The target is a cysteine methyltransferase from an Anaerolineae bacterium.

Target sequence: MPERNFFEKVWLVTLQIPRGRVTWYGAIAEMLDAPRAARTVGWALNALTPEQSQRIPWQRVINKAGRCSIRHAGLTPDDQQALLEEEGIEFDERGYTDFGRFGWEGLTPEEVRELLARGRLPWETDSISG

Starting minibinder: QNFWGKLTPEQRPLFQKLMSEFGDKLQKIFDSDLDDEEFERLLRAAFREFLGAFKKNFGDEDIFRAFFEDFFDQ

Structure prediction before any mutation:
């Protein structure tokens, strides 16, 4: 049985981005061994429901230039930038951040393999009824 | 309001199922050793299949086509 589809893999990796750090779509695609998939990483983030978006730090994924570009759950790129500024990330007057200061180093191939094998999405642990 | 707010309670899980199926097809394409021409052909076919399934289940193809055009035109 397939354990994870591409969208779920994107969400698992996104969960690992630390508060106060950012990465870009292509970096996630490369971690997932799908280097041609940068746009489909964006599709995966937009596939999050509003409820899921409160639990996955989708805002920490920006374009390679260092600019916010997601429109998601009624939020604009300016809203994404405000969320990241609240995390302590700085943007210049044109809306660009510096990956040298705020970039996430990502996961090693071994860390990705373990994440995909053992990681759980937040709503998967909600299945226990009280 | 936003895209998710326009879906009925019955349409939300159905759309999520279609997205999950789309994600499954994408994963198979990305796992395959394809040249760029075959990769683009298969990616385009997977997108058309997703749109076809959407049309059959929702009927409001224009909203969802506009959604995916933003991602393909970026």
């Amino acid at each position: 049985m397939p354990e994870r589809n591409f969208f779920e893999k994107v969400w698992l990796v996104t969960l690992q981005i630390p508060r106060g750090r950012v990465t870009w779509y292509g970096a996630i695609a490369e971690m997932l061994d799908a280097p041609r998939a940068a746009r489909t990483v964006g599709w995966a983030l937009n596939a999050l429901t509003p409820e899921q978006s409160q639990r996955i730090p989708w805002q920490r994924v920006i374009n390679k230039a260092g600019r916010c570009s997601i429109r998601h759950a009624g939020l604009t790129p300016d809203d994404q930038q405000a969320l990241l500024e609240e995390e302590g990330i700085e943007f210049d007057e044109r809306g660009y951040t510096d990956f040298g200061r705020f970039g996430w180093e990502g996961l090693t191939p071994e860390e990705v393999r373990e994440l995909l094998a053992r990681g759980r999405l937040p709503w998967e642990t909600d299945s226990i009824s009280g | 309001q936003n895209f998710w707010g326009k879906l009925t309670p019955e349409q939300r899980p159905l759309f999520q199922k279609l997205m999950s199926e789309f994600g499954d097809k994408l994963q198979k394409i990305f796992d395959s050793d394809l040249d760029d021409e075959e990769f683009e052909r298969l990616l385009r076919a997977a997108f058309r299949e997703f749109l076809g399934a959407f049309k059959k289940n929702f009927g409001d193809e224009d909203i969802f086509r506009a959604f995916f055009e933003d991602f393909f035109d970026q």

All structures and binding changes are computed predictions, not measurements.

The first variant carries F22H and F39L. In the starting binder, F22 in helix 1 rests against target F7 and W43, and F39 in helix 2 against target R36. These changes produce weaker predicted binding, so the start remains the reference, the best design so far. H22 only grazes target F7, L39 has no stable contact, and the binder shifts. Losing either phenyl ring's nonpolar surface could be responsible.

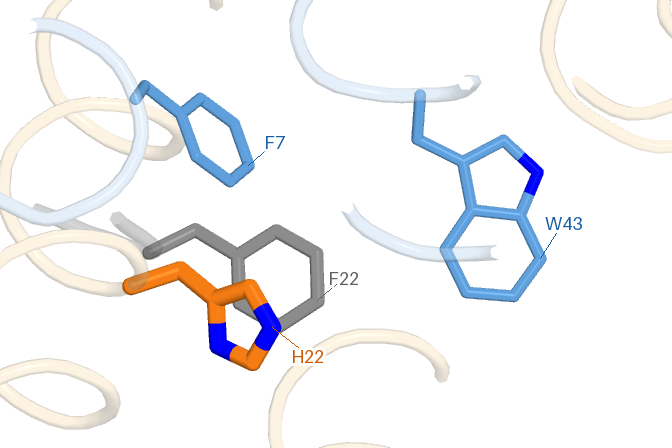
F22H beside target F7 and W43, with the old side chain gray, the new one orange and target residues blue. The close-ups each come from a single predicted structure, whose polar contacts are dashed; some don't hold up in repeat predictions, and the text doesn't count them.

L26I, D36E and D73R alter binder L26, which contacts target F7 and T40, D36, which forms a salt bridge with target R36, and the unengaged loop residue D73. Modeling suggests that the binder loses affinity. I26 also reaches target F6 and W43, but E36 loses the salt bridge and R73 lies against target R71. Lost attraction and added repulsion may outweigh the extra packing.

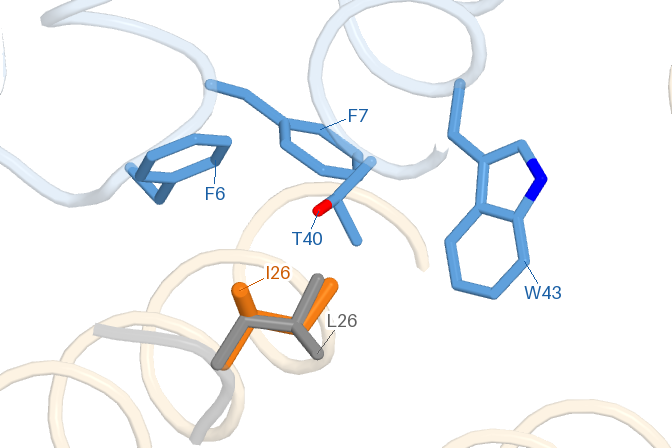
L26I with target F6, F7, T40 and W43.

F22N and D36K replace the binder's ring on target F7 and W43 and its acid beside target R36. Benchmarked against the reference, this variant ranks far lower for predicted binding. No reliable pose emerges, so the cause is uncertain, although asparagine is a poor match for aromatic surfaces and lysine could repel arginine.

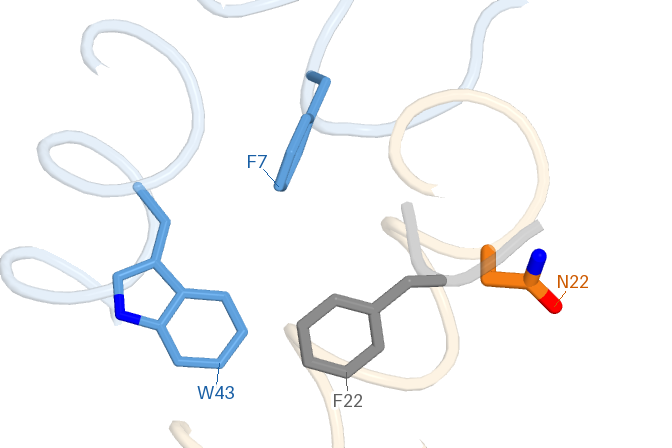
F22N with target F7 and W43.

G23Q and F72M change binder G23, whose backbone hydrogen-bonds to that of target F6, and F72 in helix 3, which grazes target R39. Afterward, the predicted affinity is much lower. Q23 contacts target N5 and F7, but the backbone bond disappears, as does the bond from binder Q27 to target K9. M72 remains peripheral. A side chain at 23 probably obstructs the close approach that glycine allows.

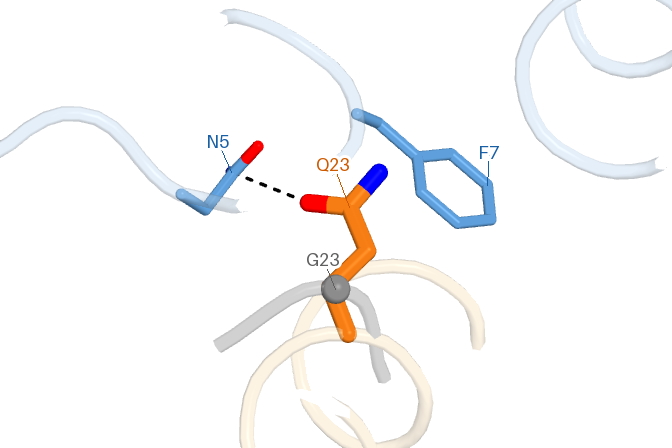
G23Q with target N5 and F7.

F71A removes a helix 3 ring that lies on target W43 and N46. The result is essentially unaltered predicted binding, and the reference stands. A71 makes only glancing contacts, while binder F68 now meets target W43 and may compensate.

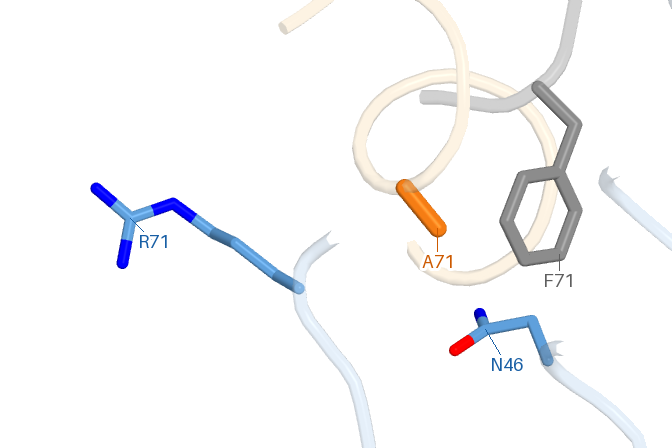
F71A with target N46 and R71, the old binder overlaid on the new pose.

The next variant combines F22L, on target F7 and W43, with D60G and D70E, at positions without stable target contact. Modeling suggests that the binder gains affinity, and this becomes the reference. L22 keeps both aromatic partners and G60 stays unengaged. E70 reaches target H72 and hydrogen-bonds with target N46 and A73, while binder M19, F50 and F67 join target W43. Glutamate's longer reach may help, but no change is tested alone.

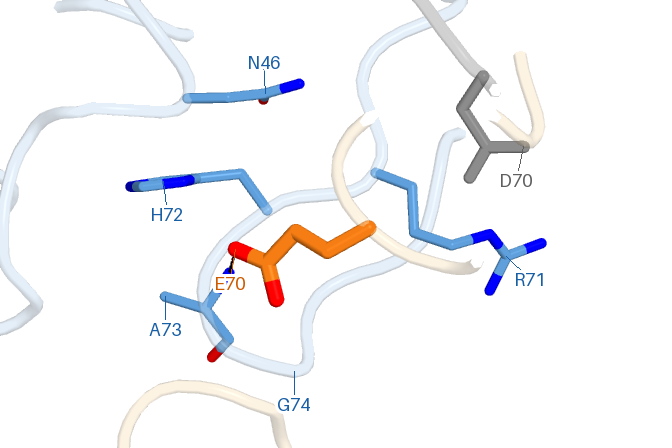
D70E with target N46, R71, H72, A73 and G74, the old binder overlaid on the new pose.

L22M, F71W and D73A affect binder L22, on target F7 and W43, F71, now on target W43, N46 and A47, and D73, which skims target R71. The variant ranks about level with the reference for predicted binding and is not kept. M22 sits more loosely, W71 retains target W43 and N46, and A73 stays marginal. Position 71 again appears tolerant.

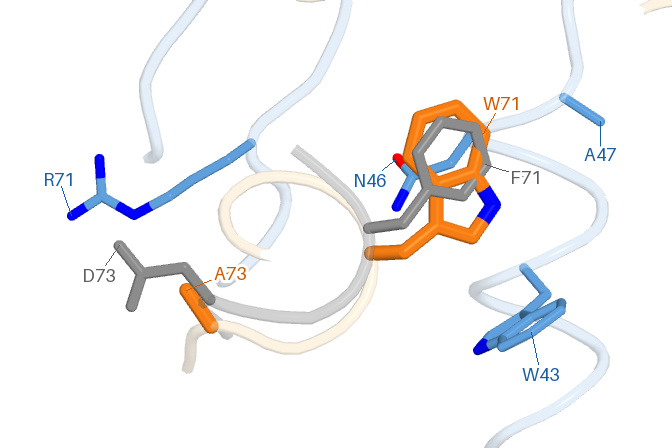
F71W and D73A with target W43, N46, A47 and R71.

L22I, F30R and F50T alter three nonpolar binder residues: L22 on target F7 and W43, F30 on target F6, A34, A37 and T40, and F50 on target W43. The predicted affinity is then far lower, and no dependable pose is found. Placing a charge in the largely nonpolar site of binder F30 is a plausible cause, though the other changes may contribute.

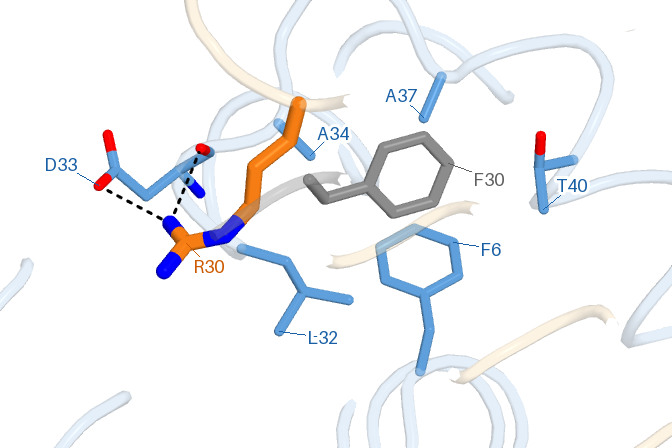
F30R with target F6, L32, D33, A34, A37 and T40.

N2Q, L34V and E70D change binder N2, which bonds to the backbone of target A73, L34, whose backbone bonds to target R36, and E70, which engages target N46, H72 and A73. They produce much weaker predicted binding. V34 keeps its bond, but Q2 disengages, D70 only brushes target R71, and binder M19, L22 and F50 leave target W43. This is consistent with aspartate being too short at 70, without isolating that effect.

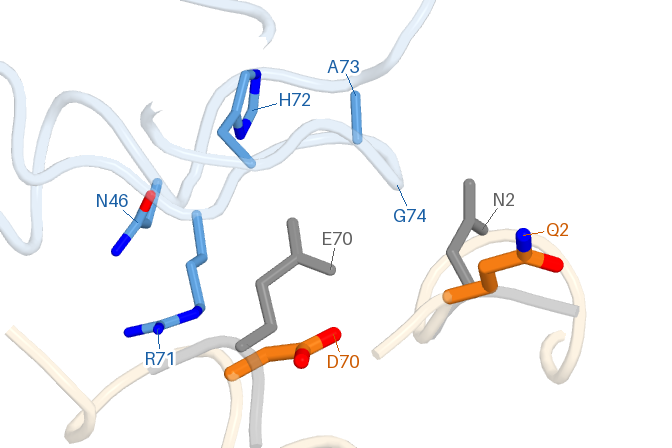
E70D and N2Q with target N46, R71, H72, A73 and G74.

N2S and F47K replace binder N2, beside target A73 and G74, and F47 in helix 2, on target W43. The modeled binder gains affinity and becomes the reference. S2 makes little contact, so the bond from N2 seems dispensable. K47 still lies on target W43, as lysine's long hydrocarbon stem allows. Binder L26 and L43 replace M19, L22 and F50 around that ring, a rearrangement that may underlie the gain.

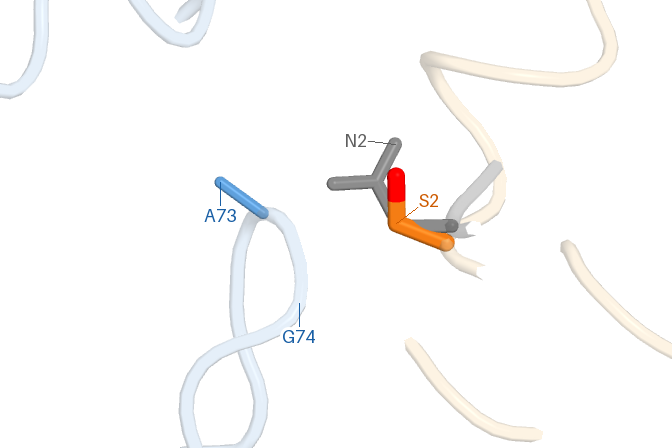
N2S with target A73 and G74.

L22F, F39E and E70Q act on binder L22, against target F7, F39, against target R36, and E70, whose backbone bonds to target N46. Against the reference, the variant ranks lower for predicted binding. F22 adds target W43, E39 forms a salt bridge with target R36, and Q70 keeps the backbone bond. However, binder L26 leaves target W43 and binder Q16 leaves target T49, so the new contacts may come at the expense of existing ones.

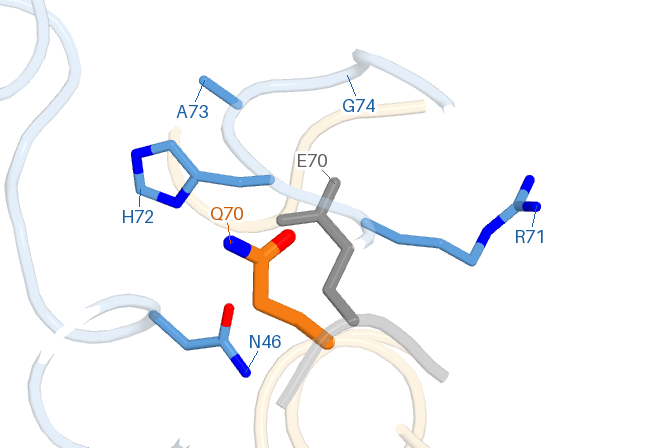
E70Q with target N46, R71, H72, A73 and G74.

F15Y, M19I and L43V involve the unengaged binder F15, M19 on target F7 and A47, and L43 on target T40 and W43. After these changes, the predicted affinity is higher, and all three are carried forward. Y15 hydrogen-bonds to the backbone of target A47, I19 keeps both partners, and V43 retains target W43. Binder F71 also gains contacts with target W43, N46 and A47. The added hydroxyl or the more compact aliphatic side chains could account for the improvement.

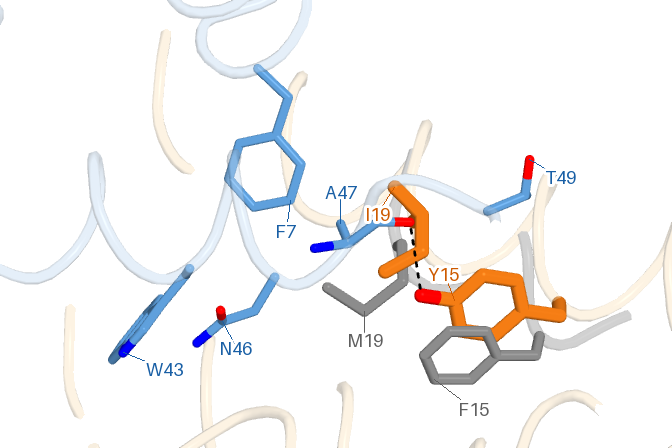
M19I and F15Y with target F7, W43, N46, A47 and T49.

D24S changes a helix 1 residue that just brushes target N5. It leaves predicted binding about the same and is not retained. S24 is equally peripheral, suggesting that the charge here matters little.

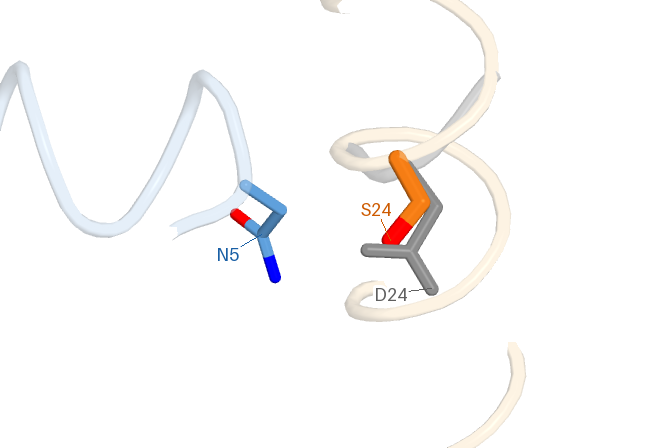
D24S with target N5.

Q74I replaces the binder's C-terminal residue, which lightly touches target S69 and I70. Modeling indicates a gain in affinity, making this the reference. I74 settles against target Y25, G42 and I70, and the backbone of binder F72 bonds to target W43, although binder Y15 loses its hydrogen bond. As the only change, isoleucine earns the credit, probably by covering a nonpolar patch that suits glutamine poorly.

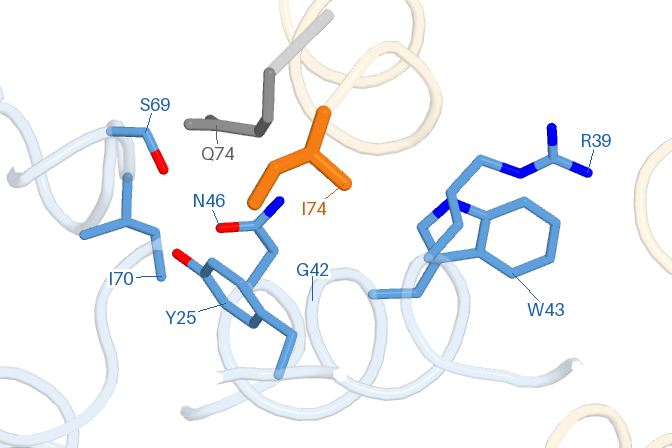
Q74I with target Y25, R39, G42, W43, N46, S69 and I70.

Y15L and Q16L alter binder Y15, now only grazing target A47, and Q16, which rests on target T49. The variant ranks below the reference for predicted binding. L15 has no lasting contact, L16 loosens from target T49, and the salt bridge from binder E40 to target R39 disappears. Leucines seem to offer little at this partly polar edge.

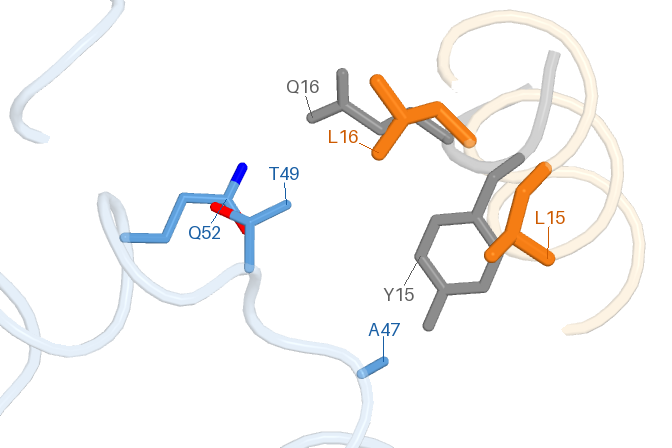
Q16L and Y15L with target A47, T49 and Q52.

D24S, S32A and F39E combine changes to binder D24, near target N5, the unengaged loop residue S32, and F39, on target R36. The expected affinity is lower afterward. S24 and A32 contribute little contact. E39 again pairs with target R36, while binder L26 leaves target W43 and binder F30 leaves target T40. Since D24S was neutral earlier, F39E is the likeliest cause.

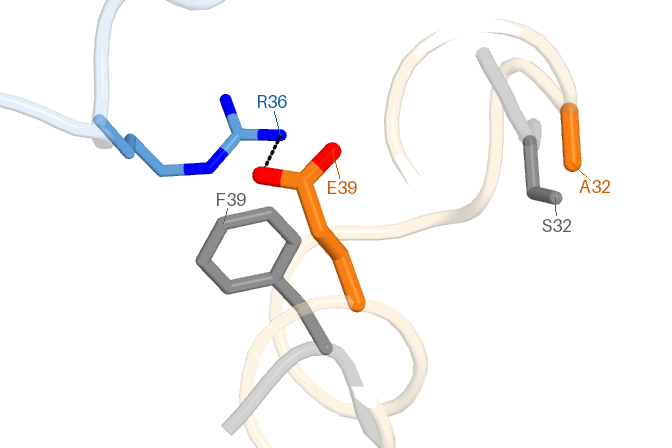
F39E and S32A with target R36.

G5Y, S20D and F39E change the unengaged binder G5, S20, which hydrogen-bonds to target N5, and F39, on target R36. They yield weaker predicted binding. The pose shifts, with Y5 meeting target P50 and E39 bridging to target R36. D20 keeps only its backbone bond and approaches target E8, a like charge. That repulsion may contribute, as may losing the ring at 39, since every variant lacking it fares worse.

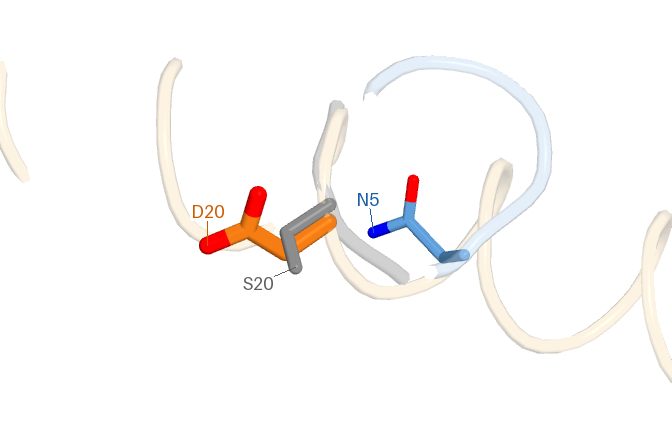
S20D with target N5.

L26R, E70L and F72S replace binder L26, on target F7, T40 and W43, E70, against target R71, and F72, on target W43. Modeling suggests a large loss of affinity. R26 hydrogen-bonds to target T40 but gives up both aromatic partners, L70 makes only faint contacts, and S72 disengages. Binder V43 also leaves target W43, so reduced nonpolar cover of that ring is a likely explanation.

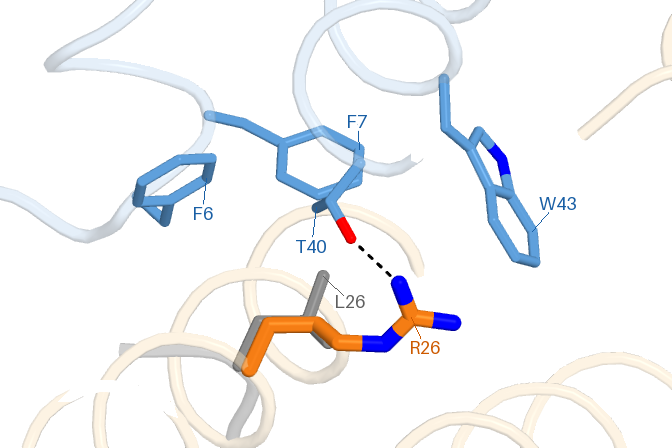
L26R with target F6, F7, T40 and W43.

The best design overall is the Q74I variant, which carries N2S, F15Y, M19I, F22L, L43V, F47K, D60G, D70E and Q74I. It has a confidently modeled interface and is predicted to bind far better than the start.

Final sequence: QSFWGKLTPEQRPLYQKLISELGDKLQKIFDSDLDDEEFERLVRAAKREFLGAFKKNFGGEDIFRAFFEEFFDI

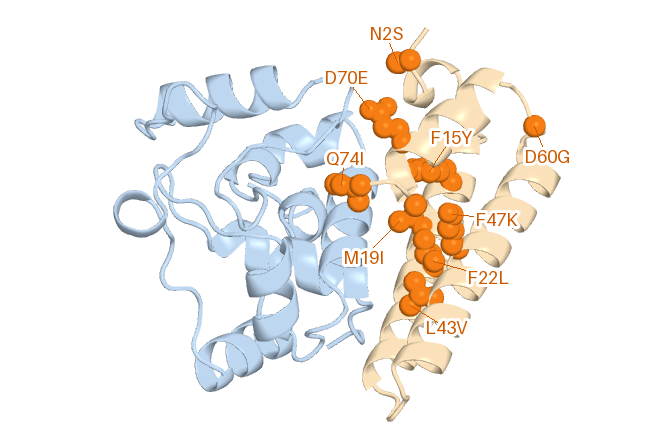
The final complex, with the target pale blue, the binder pale orange and side chains that differ from the start as orange spheres.

The predictions favor a binder that covers target F6, F7 and W43 with nonpolar surface. Binder I19, L22, L26 and F30 provide this along helix 1, while V43, the stem of K47, F71 and F72 surround target W43. Glycine at binder position 23 appears to permit close backbone contact, and isoleucine at 74 extends the interface to target Y25, G42 and I70. Target R36 is best served by aspartate at binder position 36 together with phenylalanine at 39. Binder S20, Q27 and E40 supply polar partners for target N5, K9 and R39, and glutamate is favored at 70. Binder positions 24 and 71 tolerate substitution in the designs tested.

The predictions disfavor polar or charged side chains at binder positions 22, 26 and 30, added bulk at 23, like charges near target R36, R71 or E8, and trading the ring at 39 for a salt bridge. These cautions are inferences from variants carrying several changes at once.